Editing a minibinder against a HicB-like antitoxin

This site asks a binder to cover nonpolar surface while accommodating the polar and charged groups beside it. The target, a HicB-like antitoxin domain-containing protein from unclassified Bacteroidales, presents strands next to a helix bearing a phenylalanine and several acids. The binder has 64 residues and faces the site with two helices. All structures here are predicted, and every outcome is computed from them rather than measured.

Target sequence: MEKVLVEISYTGNNYCAHAPVLQGCVSTGTTLDEMKENIAEAIAFHVEGSLKDNDPVPDVFKGEYELEFKLSVEALLNTYSDILTKTAYTGLPISM

Starting binder: QSDSERERIERAFRDMIPYARRYLSRGGRSKEYWRRFKRQLARLAPMVSRPRYEEFRRLLDELA

A model of the two together, with the target as the first chain:
Amino acid sequence: MEKVLVEISYTGNNYCAHAPVLQGCVSTGTTLDEMKENIAEAIAFHVEGSLKDNDPVPDVFKGEYELEFKLSVEALLNTYSDILTKTAYTGLPISM
Amino acid sequence: QSDSERERIERAFRDMIPYARRYLSRGGRSKEYWRRFKRQLARLAPMVSRPRYEEFRRLLDELA
Repeated sequence: MEKVLVEISYTGNNYCAHAPVLQGCVSTGTTLDEMKENIAEAIAFHVEGSLKDNDPVPDVFKGEYELEFKLSVEALLNTYSDILTKTAYTGLPISM
Repeated sequence: QSDSERERIERAFRDMIPYARRYLSRGGRSKEYWRRFKRQLARLAPMVSRPRYEEFRRLLDELA
């Protein structure tokens, strides 16, 4: 199964996500779960629209795929705000 | 709040406008496609500049 990278960030009020392989494919959400759902829907809509218009799509979308989420340090911190302790710290070497 | 995130959102909004215009030129037969399109734009609208927000609202009204 092919994997599609989704980068998730946090602006202080909202999560924002984009798929680097798809130019202009962006969405927002107020919780991490909502963010994942919204960007998955945005990706599907973007790909379906491109196919309908006979525009090229990246090869990863020509079969089954799943999303791989990478969170920024800000997104990780916001997600673990109440439990920002040993687990979140040991999992964030690049955020240090 | 990030400038690069705002630029991505502005670009996504700009890129979706041609799809709305193509839907109209094809006679707008897919209500499901239109509903999904409006939902995608609504998620981006609060994060774009005021002129883009107003353009988004007018586009929705024209496509209704």

Each step edits the reference, the best design so far, beginning with the starting binder. Residues belong to the binder unless marked as the target's.

Step 1 is R8→M, in helix 1, where the arginine lies against target strand residues H18 and V26. The modelled interface deteriorates sharply, and the binder has no reliable placement. Methionine keeps a long, flexible chain, so the missing charged tip may be what matters.

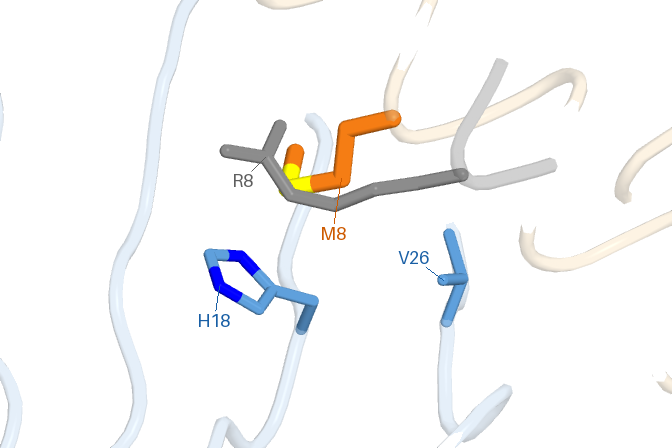
R8→M near target H18 and V26, with the old side chain gray, the new one orange and target residues blue. Each close-up shows one of several predicted models, with close polar atoms joined by dashes; the text follows the consensus of the predictions, so the two can differ.

Step 2, M16→K, replaces a helix 1 methionine that only grazes target F45. The modelled interface improves greatly, and this becomes the reference. K16 makes no lasting contact itself, but Y19 and Y23 gain hydrogen bonds to target D53, while R22 loses its salt bridge there. Added positive charge may suit this acidic site, though direct contacts do not explain the gain.

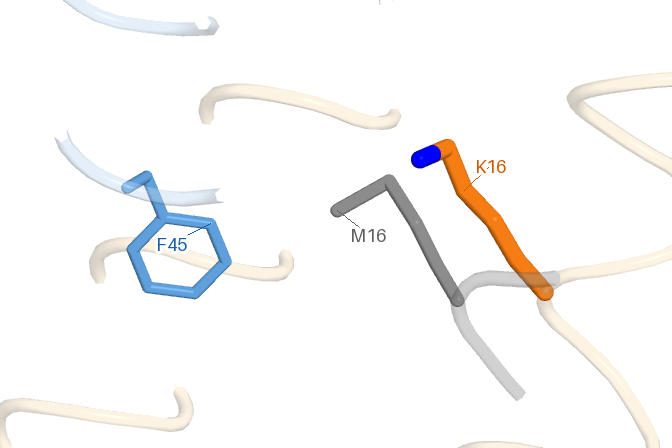
M16→K beside target F45.

Step 3 tries R39→H in helix 2, at an arginine salt-bridged to target E41. There is a large deterioration in the modelled interface, and docking becomes uncertain. Histidine, shorter and mostly neutral, probably cannot maintain the ion pair.

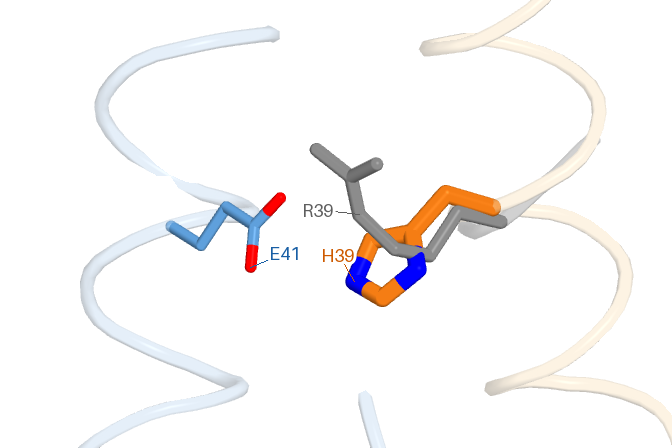
R39→H near target E41, with the variant overlaid on the earlier pose.

Step 4 is R43→W. This helix 2 arginine hydrogen-bonds to target N38 and the backbone of target T28, and pairs with target E41. The modelled interface deteriorates severely, leaving no trustworthy arrangement. A bulky, neutral indole seems unable to serve a polar network spanning strand and helix.

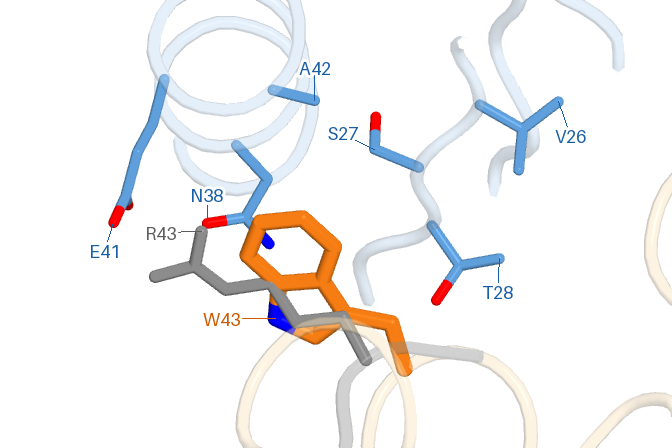
R43→W among target V26, S27, T28, N38, E41 and A42.

Step 5 combines I9→F + R36→V. In helix 1, I9 touches target C16; in helix 2, R36 rests on target F45 and pairs with target E48. The modelled interface deteriorates markedly, and no convincing complex emerges. Valine cannot form the salt bridge and phenylalanine may crowd the strands, but their effects are not separable.

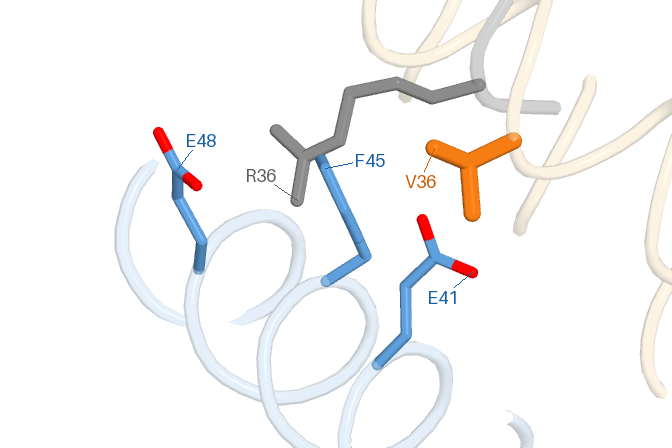
R36→V near target E41, F45 and E48.

Step 6 is R29→Y + Q40→V. Loop residue R29 pairs with target D53 while touching the like-charged target K52, and Q40 in helix 2 lies on target A42 and F45. With both edits, the modelled interface deteriorates steeply. The binder's position is unresolved. Losing the ion pair could be responsible, although this step isolates neither edit.

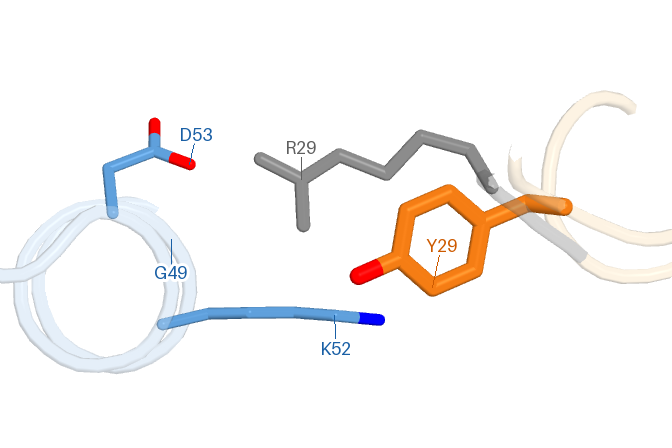
R29→Y near target G49, K52 and D53, with the variant overlaid on the earlier pose.

Step 7 makes Y19→R + M47→Q. Y19 in helix 1 hydrogen-bonds to target D53, and M47 in helix 2 contacts target C16. The modelled interface improves, and both edits enter the reference. R19 has no consistent partner, and Q47 merely brushes target N14. Longer-range attraction to the target's acids may help, but the contacts explain little, and the credit belongs to the pair.

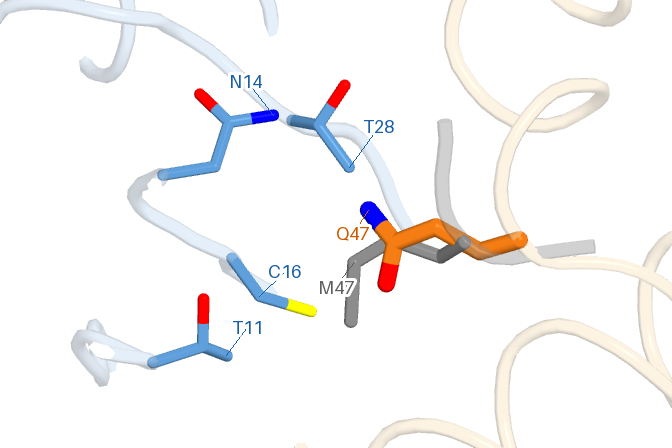
M47→Q near target T11, N14, C16 and T28.

Step 8, Q1→M, changes the N-terminal loop residue, which has no regular target contact in the reference. The result is an improved modelled interface, so M1 is kept. It settles against target T11, while A12 regains target V26 and R19 reaches target G49 and the backbone of target H46. Extra nonpolar contact and a small adjustment along helix 1 could both contribute.

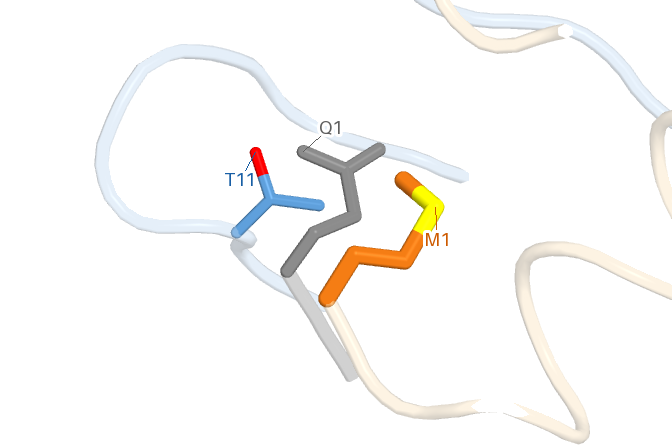
Q1→M beside target T11.

Step 9 is E5→Q, at a helix 1 glutamate hydrogen-bonded to target S9. The modelled interface deteriorates substantially. Q5 keeps that bond, yet R8 and A12 lose touch with target V26. The negative charge may help position this end of the helix, since the hydrogen bond alone cannot explain the difference.

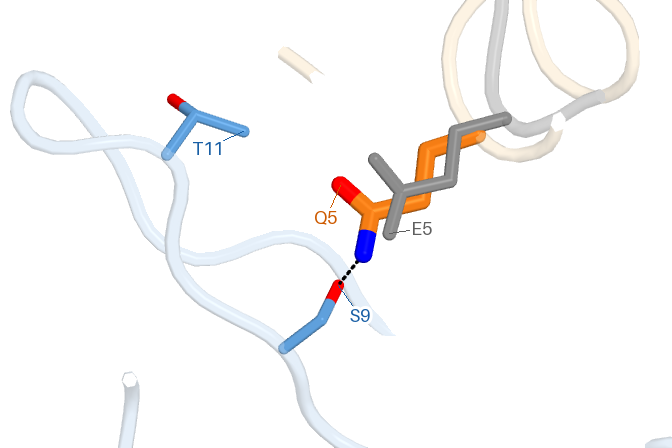
E5→Q near target S9 and T11.

Step 10 applies Q40→V alone, where glutamine meets target A42 and F45. The modelled interface improves, and V40 joins the reference. Valine retains both contacts and adds one with target E41, suggesting that a compact nonpolar group fits this helix face. That casts suspicion on R29→Y in step 6, although the reference has changed since then.

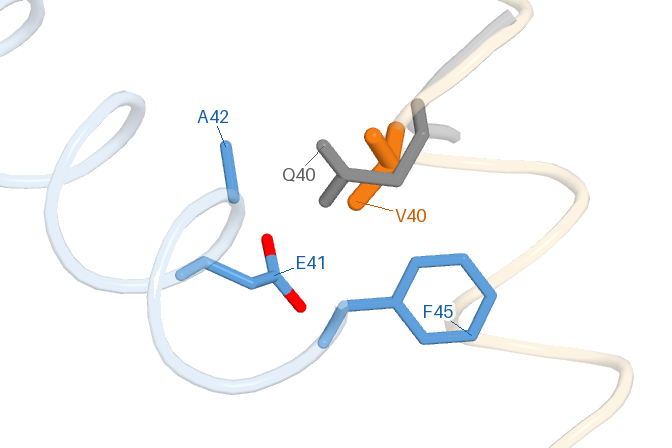
Q40→V against target E41, A42 and F45.

Step 11 pairs E5→S + R22→Y in helix 1. E5 bonds to target S9 and touches target C16, while R22 forms a salt bridge with target D53. The modelled interface deteriorates heavily. S5 keeps only target C16, and Y22 finds no stable partner. Either lost polar interaction could account for the decline.

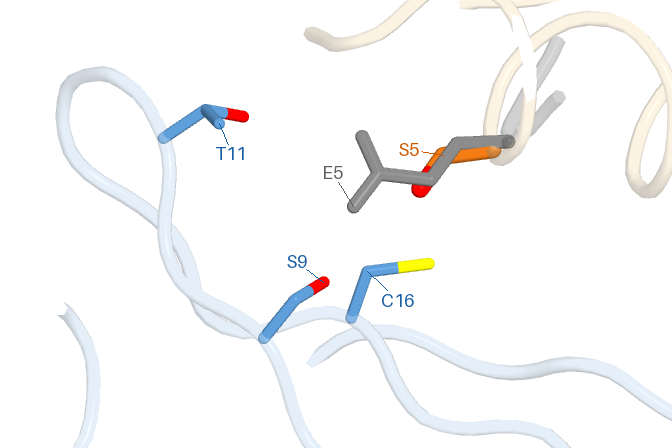
E5→S near target S9, T11 and C16.

Step 12 is F37→Y + L44→F in helix 2, where F37 meets target F45 and L44 covers target V26 and S27. A major deterioration of the modelled interface follows, with no dependable docking. These nonpolar contacts may lack room for an added hydroxyl, a larger ring, or both.

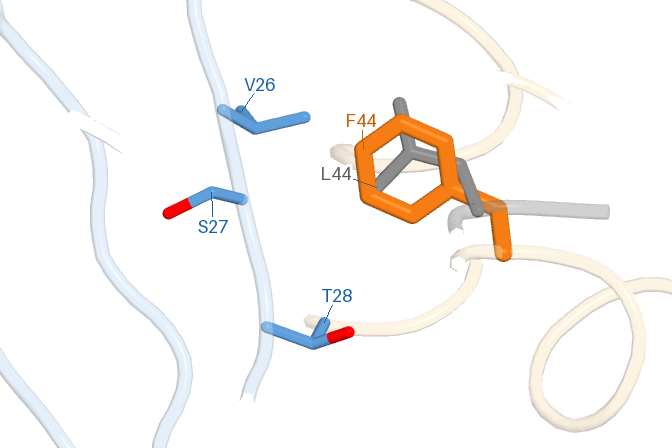
L44→F near target V26, S27 and T28.

Step 13 introduces I9→P + R36→D. I9 now touches target V26, and R36 lies over target F45 while pairing with target E41 and E48. The modelled interface deteriorates drastically, and the binder cannot be placed with confidence. Proline may distort helix 1, and aspartate would face acids likely to repel it; either might suffice.

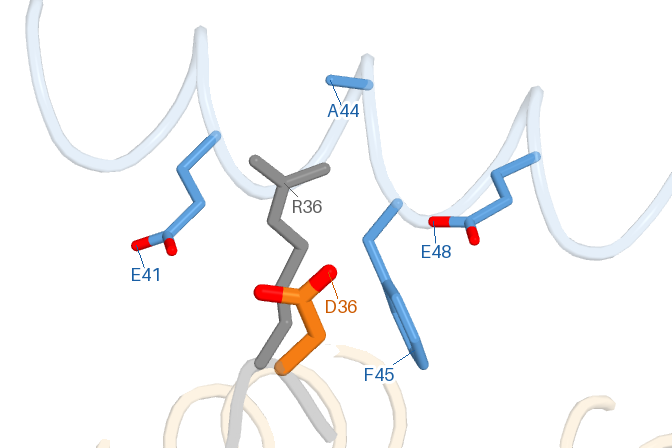
R36→D near target E41, A44, F45 and E48, with the variant overlaid on the earlier pose.

Step 14 is R19→N. In the current reference, R19 hydrogen-bonds to the backbone of target G49 and forms salt bridges with target D53 and D55. The modelled interface deteriorates strongly. N19 holds no persistent contact, the binder shifts, and R11 and K16 lose hydrogen bonds to the target. Asparagine apparently lacks the reach and charge to secure this end of the site.

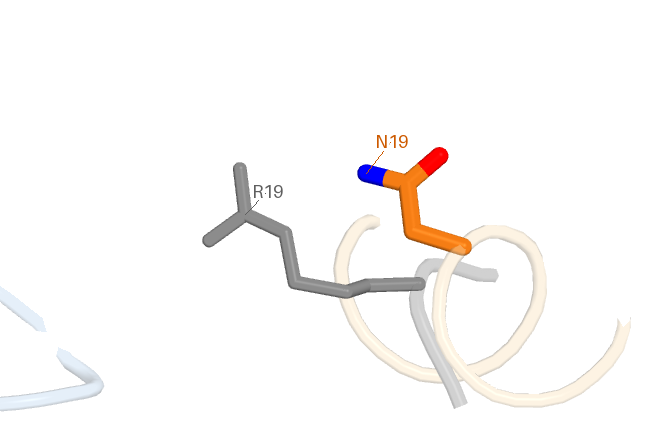
R19→N, with the old binder overlaid on the new pose and no target residue near enough to draw.

Step 15 combines E5→T + R8→S. E5 engages target S9 and C16, and R8 rests on and hydrogen-bonds to target H18. The modelled interface deteriorates by a wide margin. T5 retains target C16 and S8 just skims target V26, so both hydrogen bonds are gone. The short replacements probably cannot reach their partners, though each edit's share is unknown.

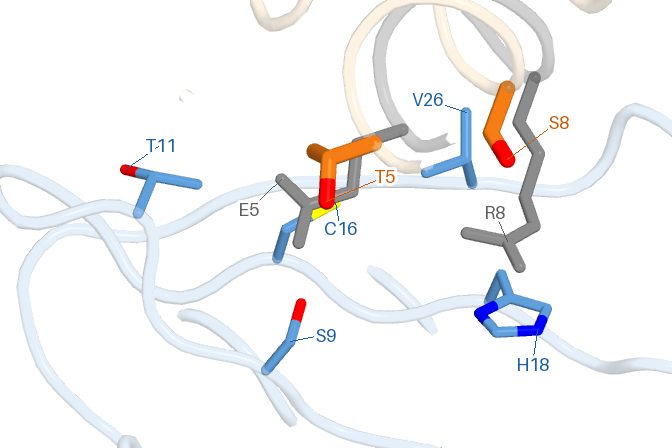
E5→T + R8→S near target S9, T11, C16, H18 and V26.

Step 16, R11→K, changes a helix 1 arginine that touches target loop residues Q23 and G24 and hydrogen-bonds to the former. The modelled interface is essentially unchanged, and the reference keeps R11. Lysine preserves the packing without the hydrogen bond, which suggests that this bond contributes little.

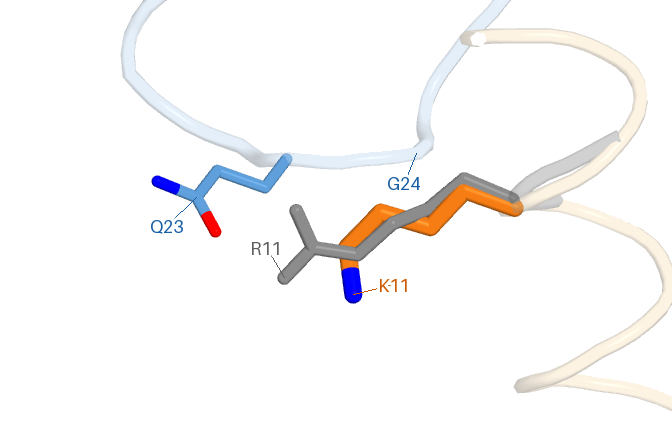
R11→K beside target Q23 and G24.

The best design is the reference from step 10, carrying Q1→M + M16→K + Y19→R + Q40→V + M47→Q. Its modelled interface is greatly improved over the start and is predicted with confidence.

Final binder: MSDSERERIERAFRDKIPRARRYLSRGGRSKEYWRRFKRVLARLAPQVSRPRYEEFRRLLDELA

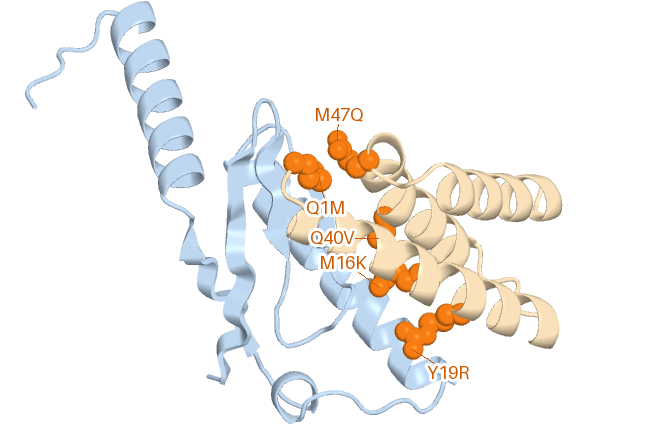
The final complex, with the target pale blue, the binder pale orange and side chains that differ from the start as orange spheres.

For this target, the predictions favor a nonpolar centre bordered by long, positively charged side chains. Y33, F37 and a compact V40 gather around target F45, while the aliphatic I9 and L44 cover target V26. R36, R39 and R43 pair with target E41, with R36 also reaching target E48 and R43 bonding to target T28 and N38. R19, R22 and R26 meet target D53. Lysine is favored over methionine at position 16, and in the final model it hydrogen-bonds to target H46 and the backbone of target G24. Along the strands, the preference is for glutamate at 5, facing target S9, and arginine at 8, facing target H18. Position 11 accepts arginine or lysine.

The predictions argue against neutral replacements at 5, 8, 39 and 43, and against a short, neutral residue at 19. Proline in helix 1, an acid at 36 and bulkier groups at 9, 37 or 44 also look unfavorable, though that evidence comes only from paired edits.